User: The target is barrier-to-autointegration factor: MTTSQKHRDFVAEPMGEKPVGSLVGIGEVLGKKLEERGFDNAYVVLGQFLVLKKDEDLFREWLKDTCGANAKQSRDCFGCLREWCDAFL
The starting nanobody, numbered sequentially, is: EVQLVESGGGVVQPGGSLRLSCAASGFTFSDQLESWVRQAPGKGPEWVSRIDTRSGTTYYADSVKGRFTISRDNSKNTLYLQMNSLRPEDTALYYCARWDVGENPSFSSSQGTLVTVSS

Modelled complex:
Amino acid sequence: MTTSQKHRDFVAEPMGEKPVGSLVGIGEVLGKKLEERGFDNAYVVLGQFLVLKKDEDLFREWLKDTCGANAKQSRDCFGCLREWCDAFL
Amino acid sequence: EVQLVESGGGVVQPGGSLRLSCAASGFTFSDQLESWVRQAPGKGPEWVSRIDTRSGTTYYADSVKGRFTISRDNSKNTLYLQMNSLRPEDTALYYCARWDVGENPSFSSSQGTLVTVSS
């Protein structure tokens, strides 16, 4: 297994009202930028993932444009959201 | 299951206005978030606007700020998008989406209504 503990923790349970920083790849700096744009919970970012039809390129580009995520950060965030959706949606 | 049915699309000239509606049916869930999304011919989906249905707070993509207004009529469980000062680049299939991550997580989106802005 090559996934992080943060990833395993995120996908292990329903998302609920978890803060945006619970998303894999989203630390304090990116989280604050997302919060300034109205994305203060993980489920709000999930909404963007879903409205972009789970498309990896579109979602990662949106995340980069919105909070400055680099390639690793946006890949990790995409991955945890996709796996969460596979388990709970 | 929530079913979303939108209406209000059509052909308008640049500078014109349209109002899109998206009515939800099936059953009422605790509201979370509702969005408008558009997809231009040959392009991927582009998020347009979001409303947090509990707080009433609204958010817009930079490309539509000042021209589009999202709103909701809770008594009719209907989402609206007022589009003013339309431009040819607003031409797209517009659809609505809602999602809820409460006790029974769900996501629904509509089929879409075509808006064509051309002179």

Model: All structures and binding effects here come from computation rather than measurement.

User: Is R54I with S106M and F107P harmful or helpful?

Model: Very harmful, the predictions suggest, so the start remains the running best. Binder Arg54 originally salt-bridges target Glu17 and hydrogen-bonds to target Tyr43, while binder Phe107 rests against target Leu50 and Val51. The variant cannot be placed reliably, perhaps because both anchors are gone.

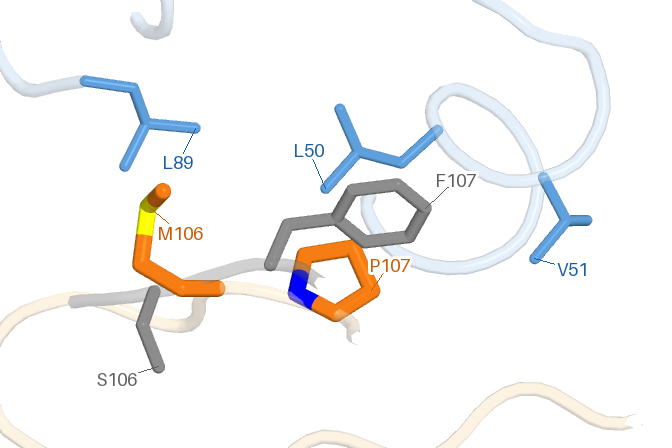
F107P and S106M, old side chains gray and new orange, with target Leu50, Val51 and Leu89 in blue. These views use one predicted model apiece and draw its polar contacts as dashes; some don't hold up in repeat predictions, and the text doesn't count them.

User: Can the Y59T, W99L, P105A variant out-bind the running best?

Model: Yes, by a large predicted margin, and it becomes the running best. Binder Trp99 contacts target Gly47 and the Tyr43 backbone, whereas leucine meets target Leu46 and Leu50, plausibly a better hydrophobic match. Binder Thr59 and Ala105 only graze the target, though no substitution can take sole credit.

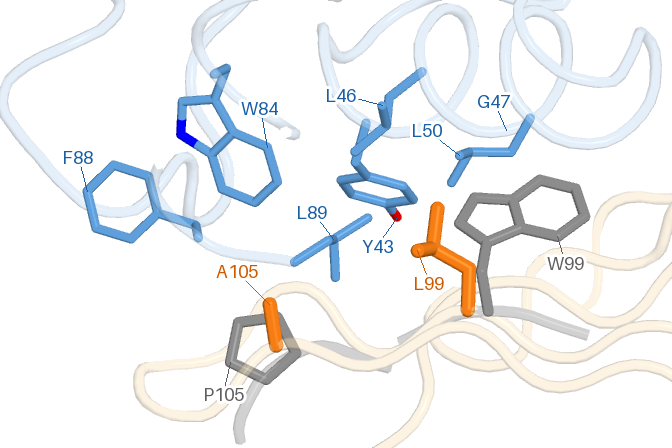
W99L and P105A with target Leu46, Leu50, Trp84 and Leu89.

User: After D100N and A105P, does the binder attach better?

Model: No, it is predicted to attach about as before, so neither is kept. Binder position 100 makes no lasting contact either way. Proline at 105 sits more snugly against target Trp84 and Phe88, without evident benefit.

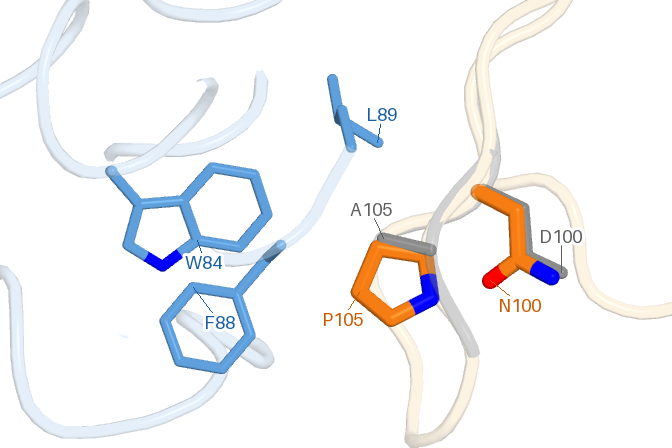
A105P and D100N with target Trp84, Phe88 and Leu89.

User: Is D52Y with V101L harmful or helpful?

Model: Harmful, as modelled, and both are dropped. Both positions still touch target Tyr43, and position 52 keeps its hydrogen bond. However, binder Gln32 loses that tyrosine and binder Asp31 approaches the likewise negative target Glu17, so the added bulk may shift the fit unfavorably.

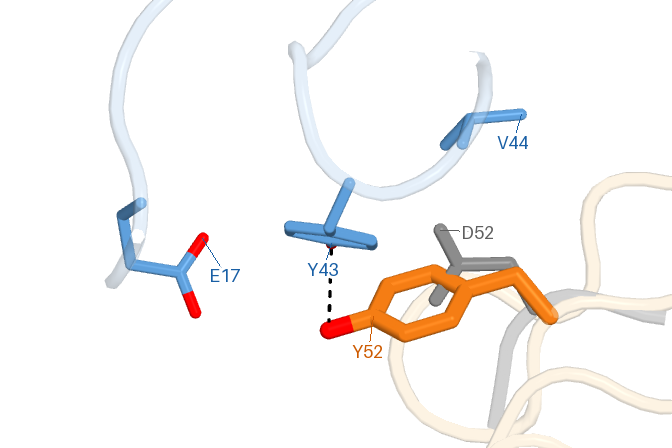
D52Y with target Glu17, Tyr43 and Val44.

User: Can the L33W, L99W, A105P variant out-bind the running best?

Model: No, it is predicted to fall far short. Binder Trp33 retains target Tyr43 and Val44, but binder Trp99 trades target Leu46 and Leu50 for Gly47. Binder Gln32's packing and Asp52's hydrogen bond with target Tyr43 also disappear, suggesting that two tryptophans crowd this surface.

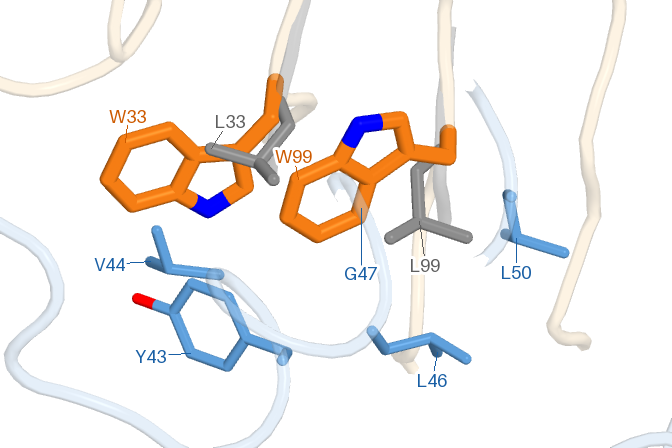
L99W and L33W with target Tyr43, Val44, Leu46, Gly47 and Leu50.

User: Do S55N, T57K and A105P make it attach better?

Model: No, computed binding is about the same, and the running best stands. Binder Lys57 gains a salt bridge to target Asp40, the proline meets target Trp84 and Phe88, and binder Asn55 stays unengaged. The extra contacts do not explain the tie.

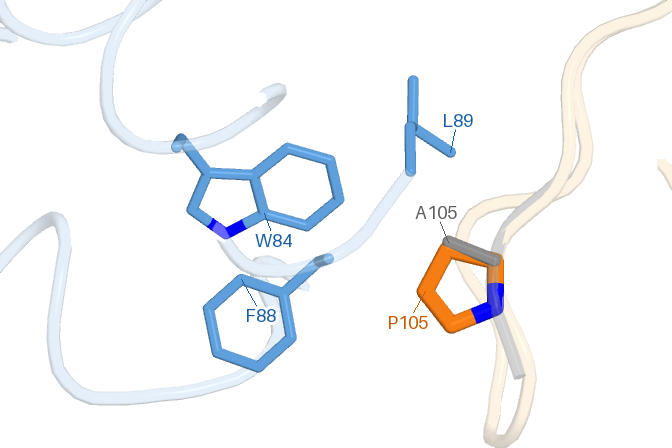
A105P with target Trp84, Phe88 and Leu89.

User: Is D52T with A105G harmful or helpful?

Model: Very harmful in the prediction, so both are discarded. Binder Asp52 hydrogen-bonds to target Tyr43, which threonine merely brushes. Glycine at 105 makes little contact, like alanine, but may loosen the binder's loop. Either could contribute.

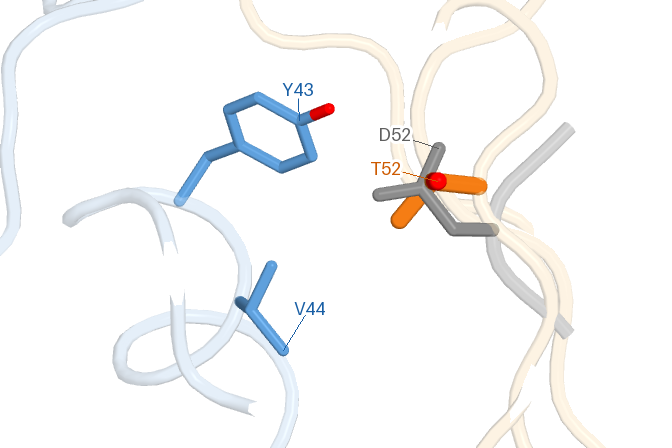
D52T with target Tyr43 and Val44.

User: Can the L33P, L99I variant out-bind the running best?

Model: No, its expected binding is far weaker. Binder Ile99 still reaches target Leu46 and Leu50, but binder Pro33 loses target Val44, and binder Asp52 loses its hydrogen bond to target Tyr43. Proline may distort the backbone, although isoleucine's different branching could also matter.

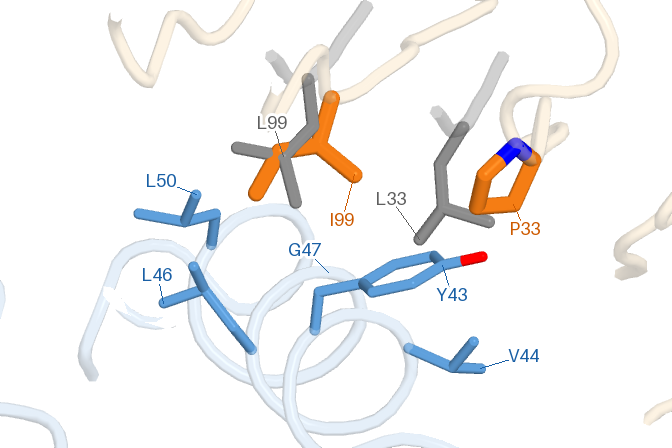
L99I and L33P with target Tyr43, Val44, Leu46 and Leu50.

User: After L99H and F107W, does it attach better?

Model: No, it is predicted to attach much less well, and neither stays. Binder Trp107 covers target Val51 as well as Leu50, but binder His99 loses target Leu46. A polar ring probably suits this greasy patch less than leucine does.

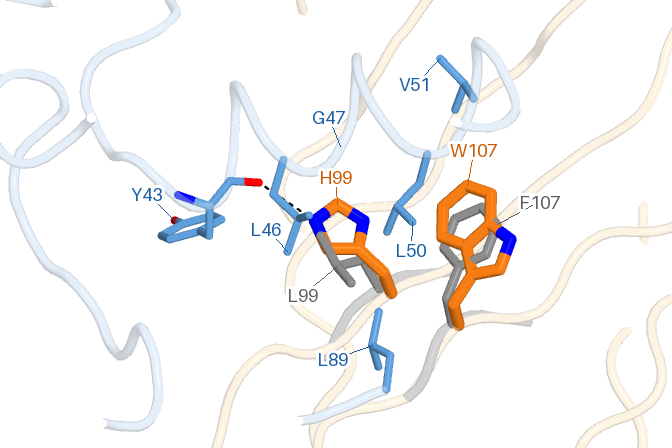
L99H and F107W with target Leu46, Leu50 and Val51.

User: Is R54K with G102I harmful or helpful?

Model: Neither, by the predictions, so the running best is unchanged. Binder Arg54 by now only skims target Glu17 and Tyr43, so lysine's lack of contact probably costs little. Binder Ile102 newly reaches target Gly16 and Glu17, with no net gain.

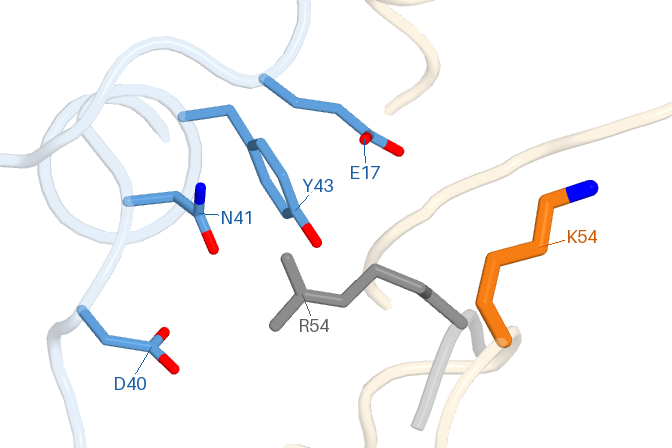
R54K with target Glu17, Asp40, Asn41 and Tyr43.

User: Can the L99D, F107I variant out-bind the running best?

Model: No, predicted binding falls far short, and no trustworthy bound arrangement emerges. Binder Leu99 and Phe107 both cover target Leu50 in the running best. Burying aspartate's charge there would probably be costly, and isoleucine offers less surface than phenylalanine.

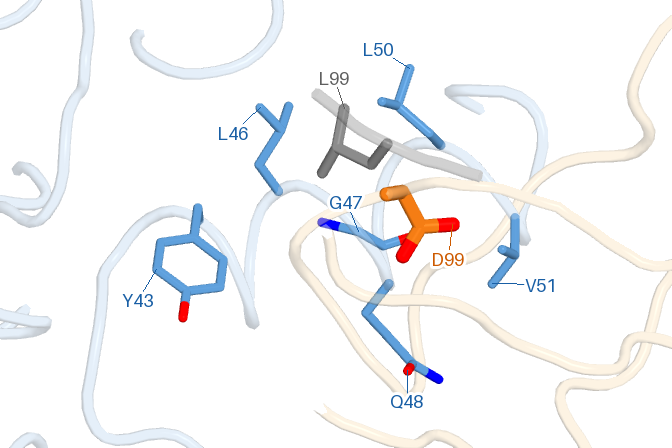
L99D laid onto the running best's pose, with target Leu46, Gly47 and Leu50.

User: With Q32S and L99W, does it attach better?

Model: No, it is modelled to attach less well, so both are dropped. The shorter binder Ser32 loses target Tyr43. Binder Trp99 hydrogen-bonds to that tyrosine's backbone and touches target Gly47 and Leu50, but again misses Leu46. The new bond apparently fails to offset the losses.

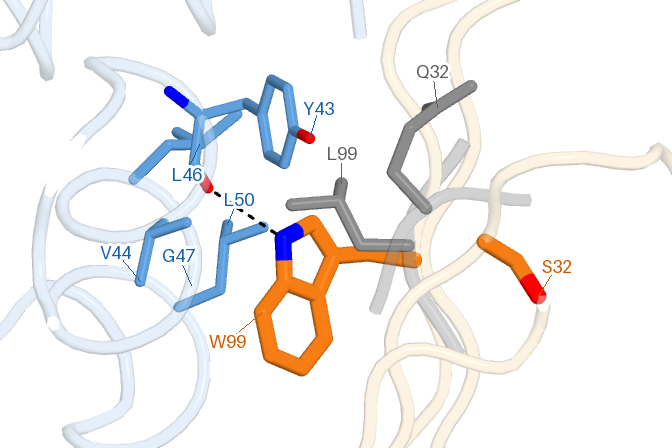
L99W and Q32S with target Tyr43, Leu46, Gly47 and Leu50.

User: Is L33Y with R54K harmful or helpful?

Model: Helpful, the predictions suggest, and this becomes the running best. Binder Tyr33 leaves target Tyr43 but spans Val44, Gly47 and Val51, hydrogen-bonding to target Gln48 and the Gly47 backbone. Binder Lys54 has no steady partner here and appears in an earlier tie, making the ring the likelier contributor.

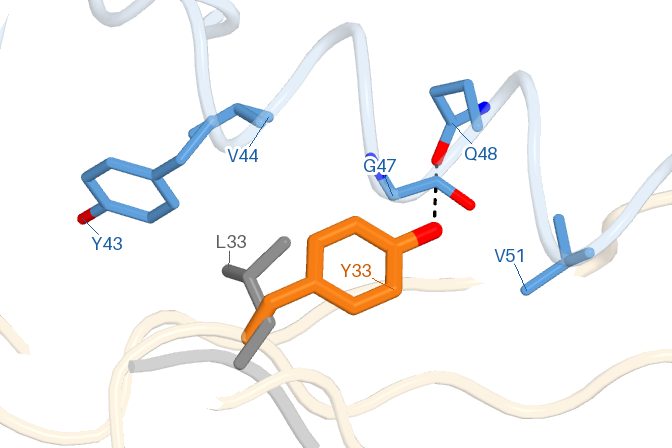
L33Y with target Tyr43, Val44, Gly47, Gln48 and Val51.

User: Can the S35Y, F107V variant out-bind the running best?

Model: No, it falls short in the prediction. Binder Tyr35 settles on target Gly47 and Val51, while binder Tyr33 loses its hold on that glycine, suggesting the rings compete for space. The smaller binder Val107 keeps target Leu50 but loses Val51.

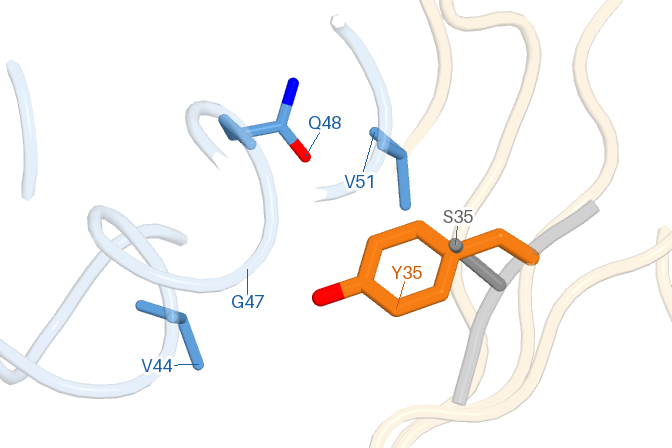
S35Y with target Val44, Gly47, Gln48 and Val51.

User: After D52N and L99A, does it attach better?

Model: No, weaker attachment is expected, and neither is kept. Binder Asn52 loses the hydrogen bond to target Tyr43, and alanine seems too short to reach target Leu46 and Leu50. Polar and hydrophobic contacts vanish together, so their shares are unclear.

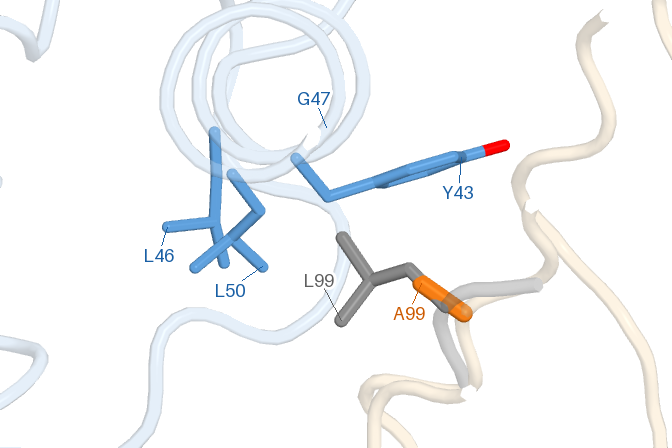
L99A with target Tyr43, Leu46, Gly47 and Leu50.

User: Is Y33F with R50S harmful or helpful?

Model: Helpful, as computed, and both are carried forward. Binder Phe33 keeps target Val44 and Gly47 but gives up tyrosine's hydrogen bonds. Binder Ser50 bonds to target Gln48, whereas arginine bonds to the target's Gly38 backbone. Binder Asp52 and Thr57 gain packing against target Tyr43 and Gly38, respectively, so the smaller side chains may allow a closer fit.

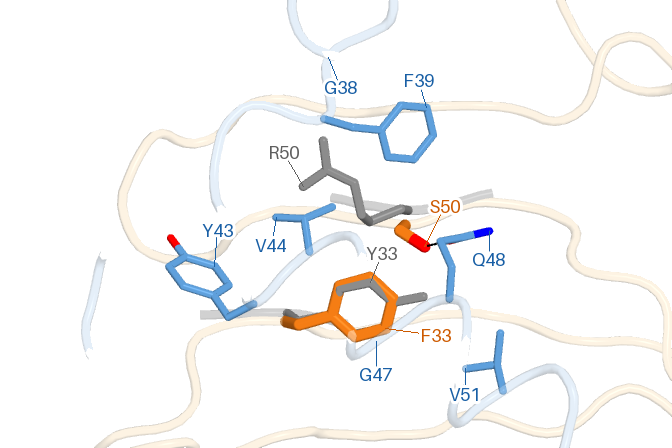
Y33F and R50S with target Gly38, Val44, Gly47 and Gln48.

User: Which design is best overall?

Model: That variant, with a confidently modelled interface and far better predicted binding than the start. It carries L33F, R50S, R54K, Y59T, W99L and P105A: EVQLVESGGGVVQPGGSLRLSCAASGFTFSDQFESWVRQAPGKGPEWVSSIDTKSGTTTYADSVKGRFTISRDNSKNTLYLQMNSLRPEDTALYYCARLDVGENASFSSSQGTLVTVSS

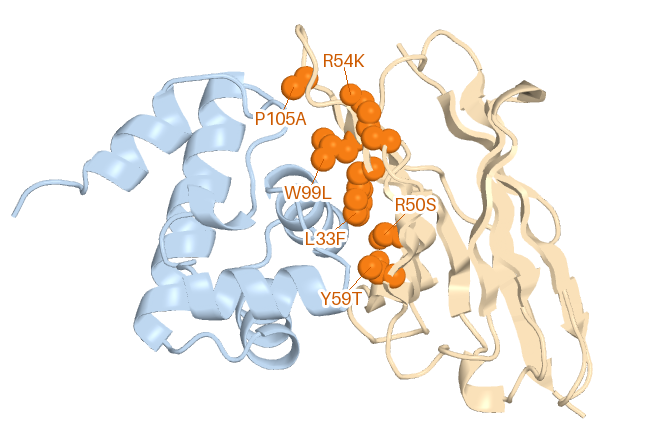
The final complex, target pale blue and binder pale orange, with side chains that differ from the start as orange spheres.

User: What does this target want from a binder?

Model: The predictions favor hydrophobic coverage of the target helix around Tyr43 to Leu52, though grouped substitutions make individual preferences inferences. On the binder, that means leucine at 99 for target Leu46 and Leu50, phenylalanine at 107 for target Leu50 and Val51, and a single aromatic ring at 33 for target Val44 and Gly47. Binder Val37, Pro45 and Trp47, never varied, extend this surface.

Among polar contacts, they favor binder Asp52 bonding to target Tyr43, which binder Gln32 and Val101 also touch, and a small serine at 50 bonding to target Gln48. Binder Lys54 salt-bridges target Glu17 in the final model, though that contact comes and goes.

They disfavor bulky, polar, charged or tiny replacements at binder position 99, proline at 33 or 107, smaller side chains at 107, replacing Asp52, and crowding the helix with tryptophan at 33 or a second ring at 35.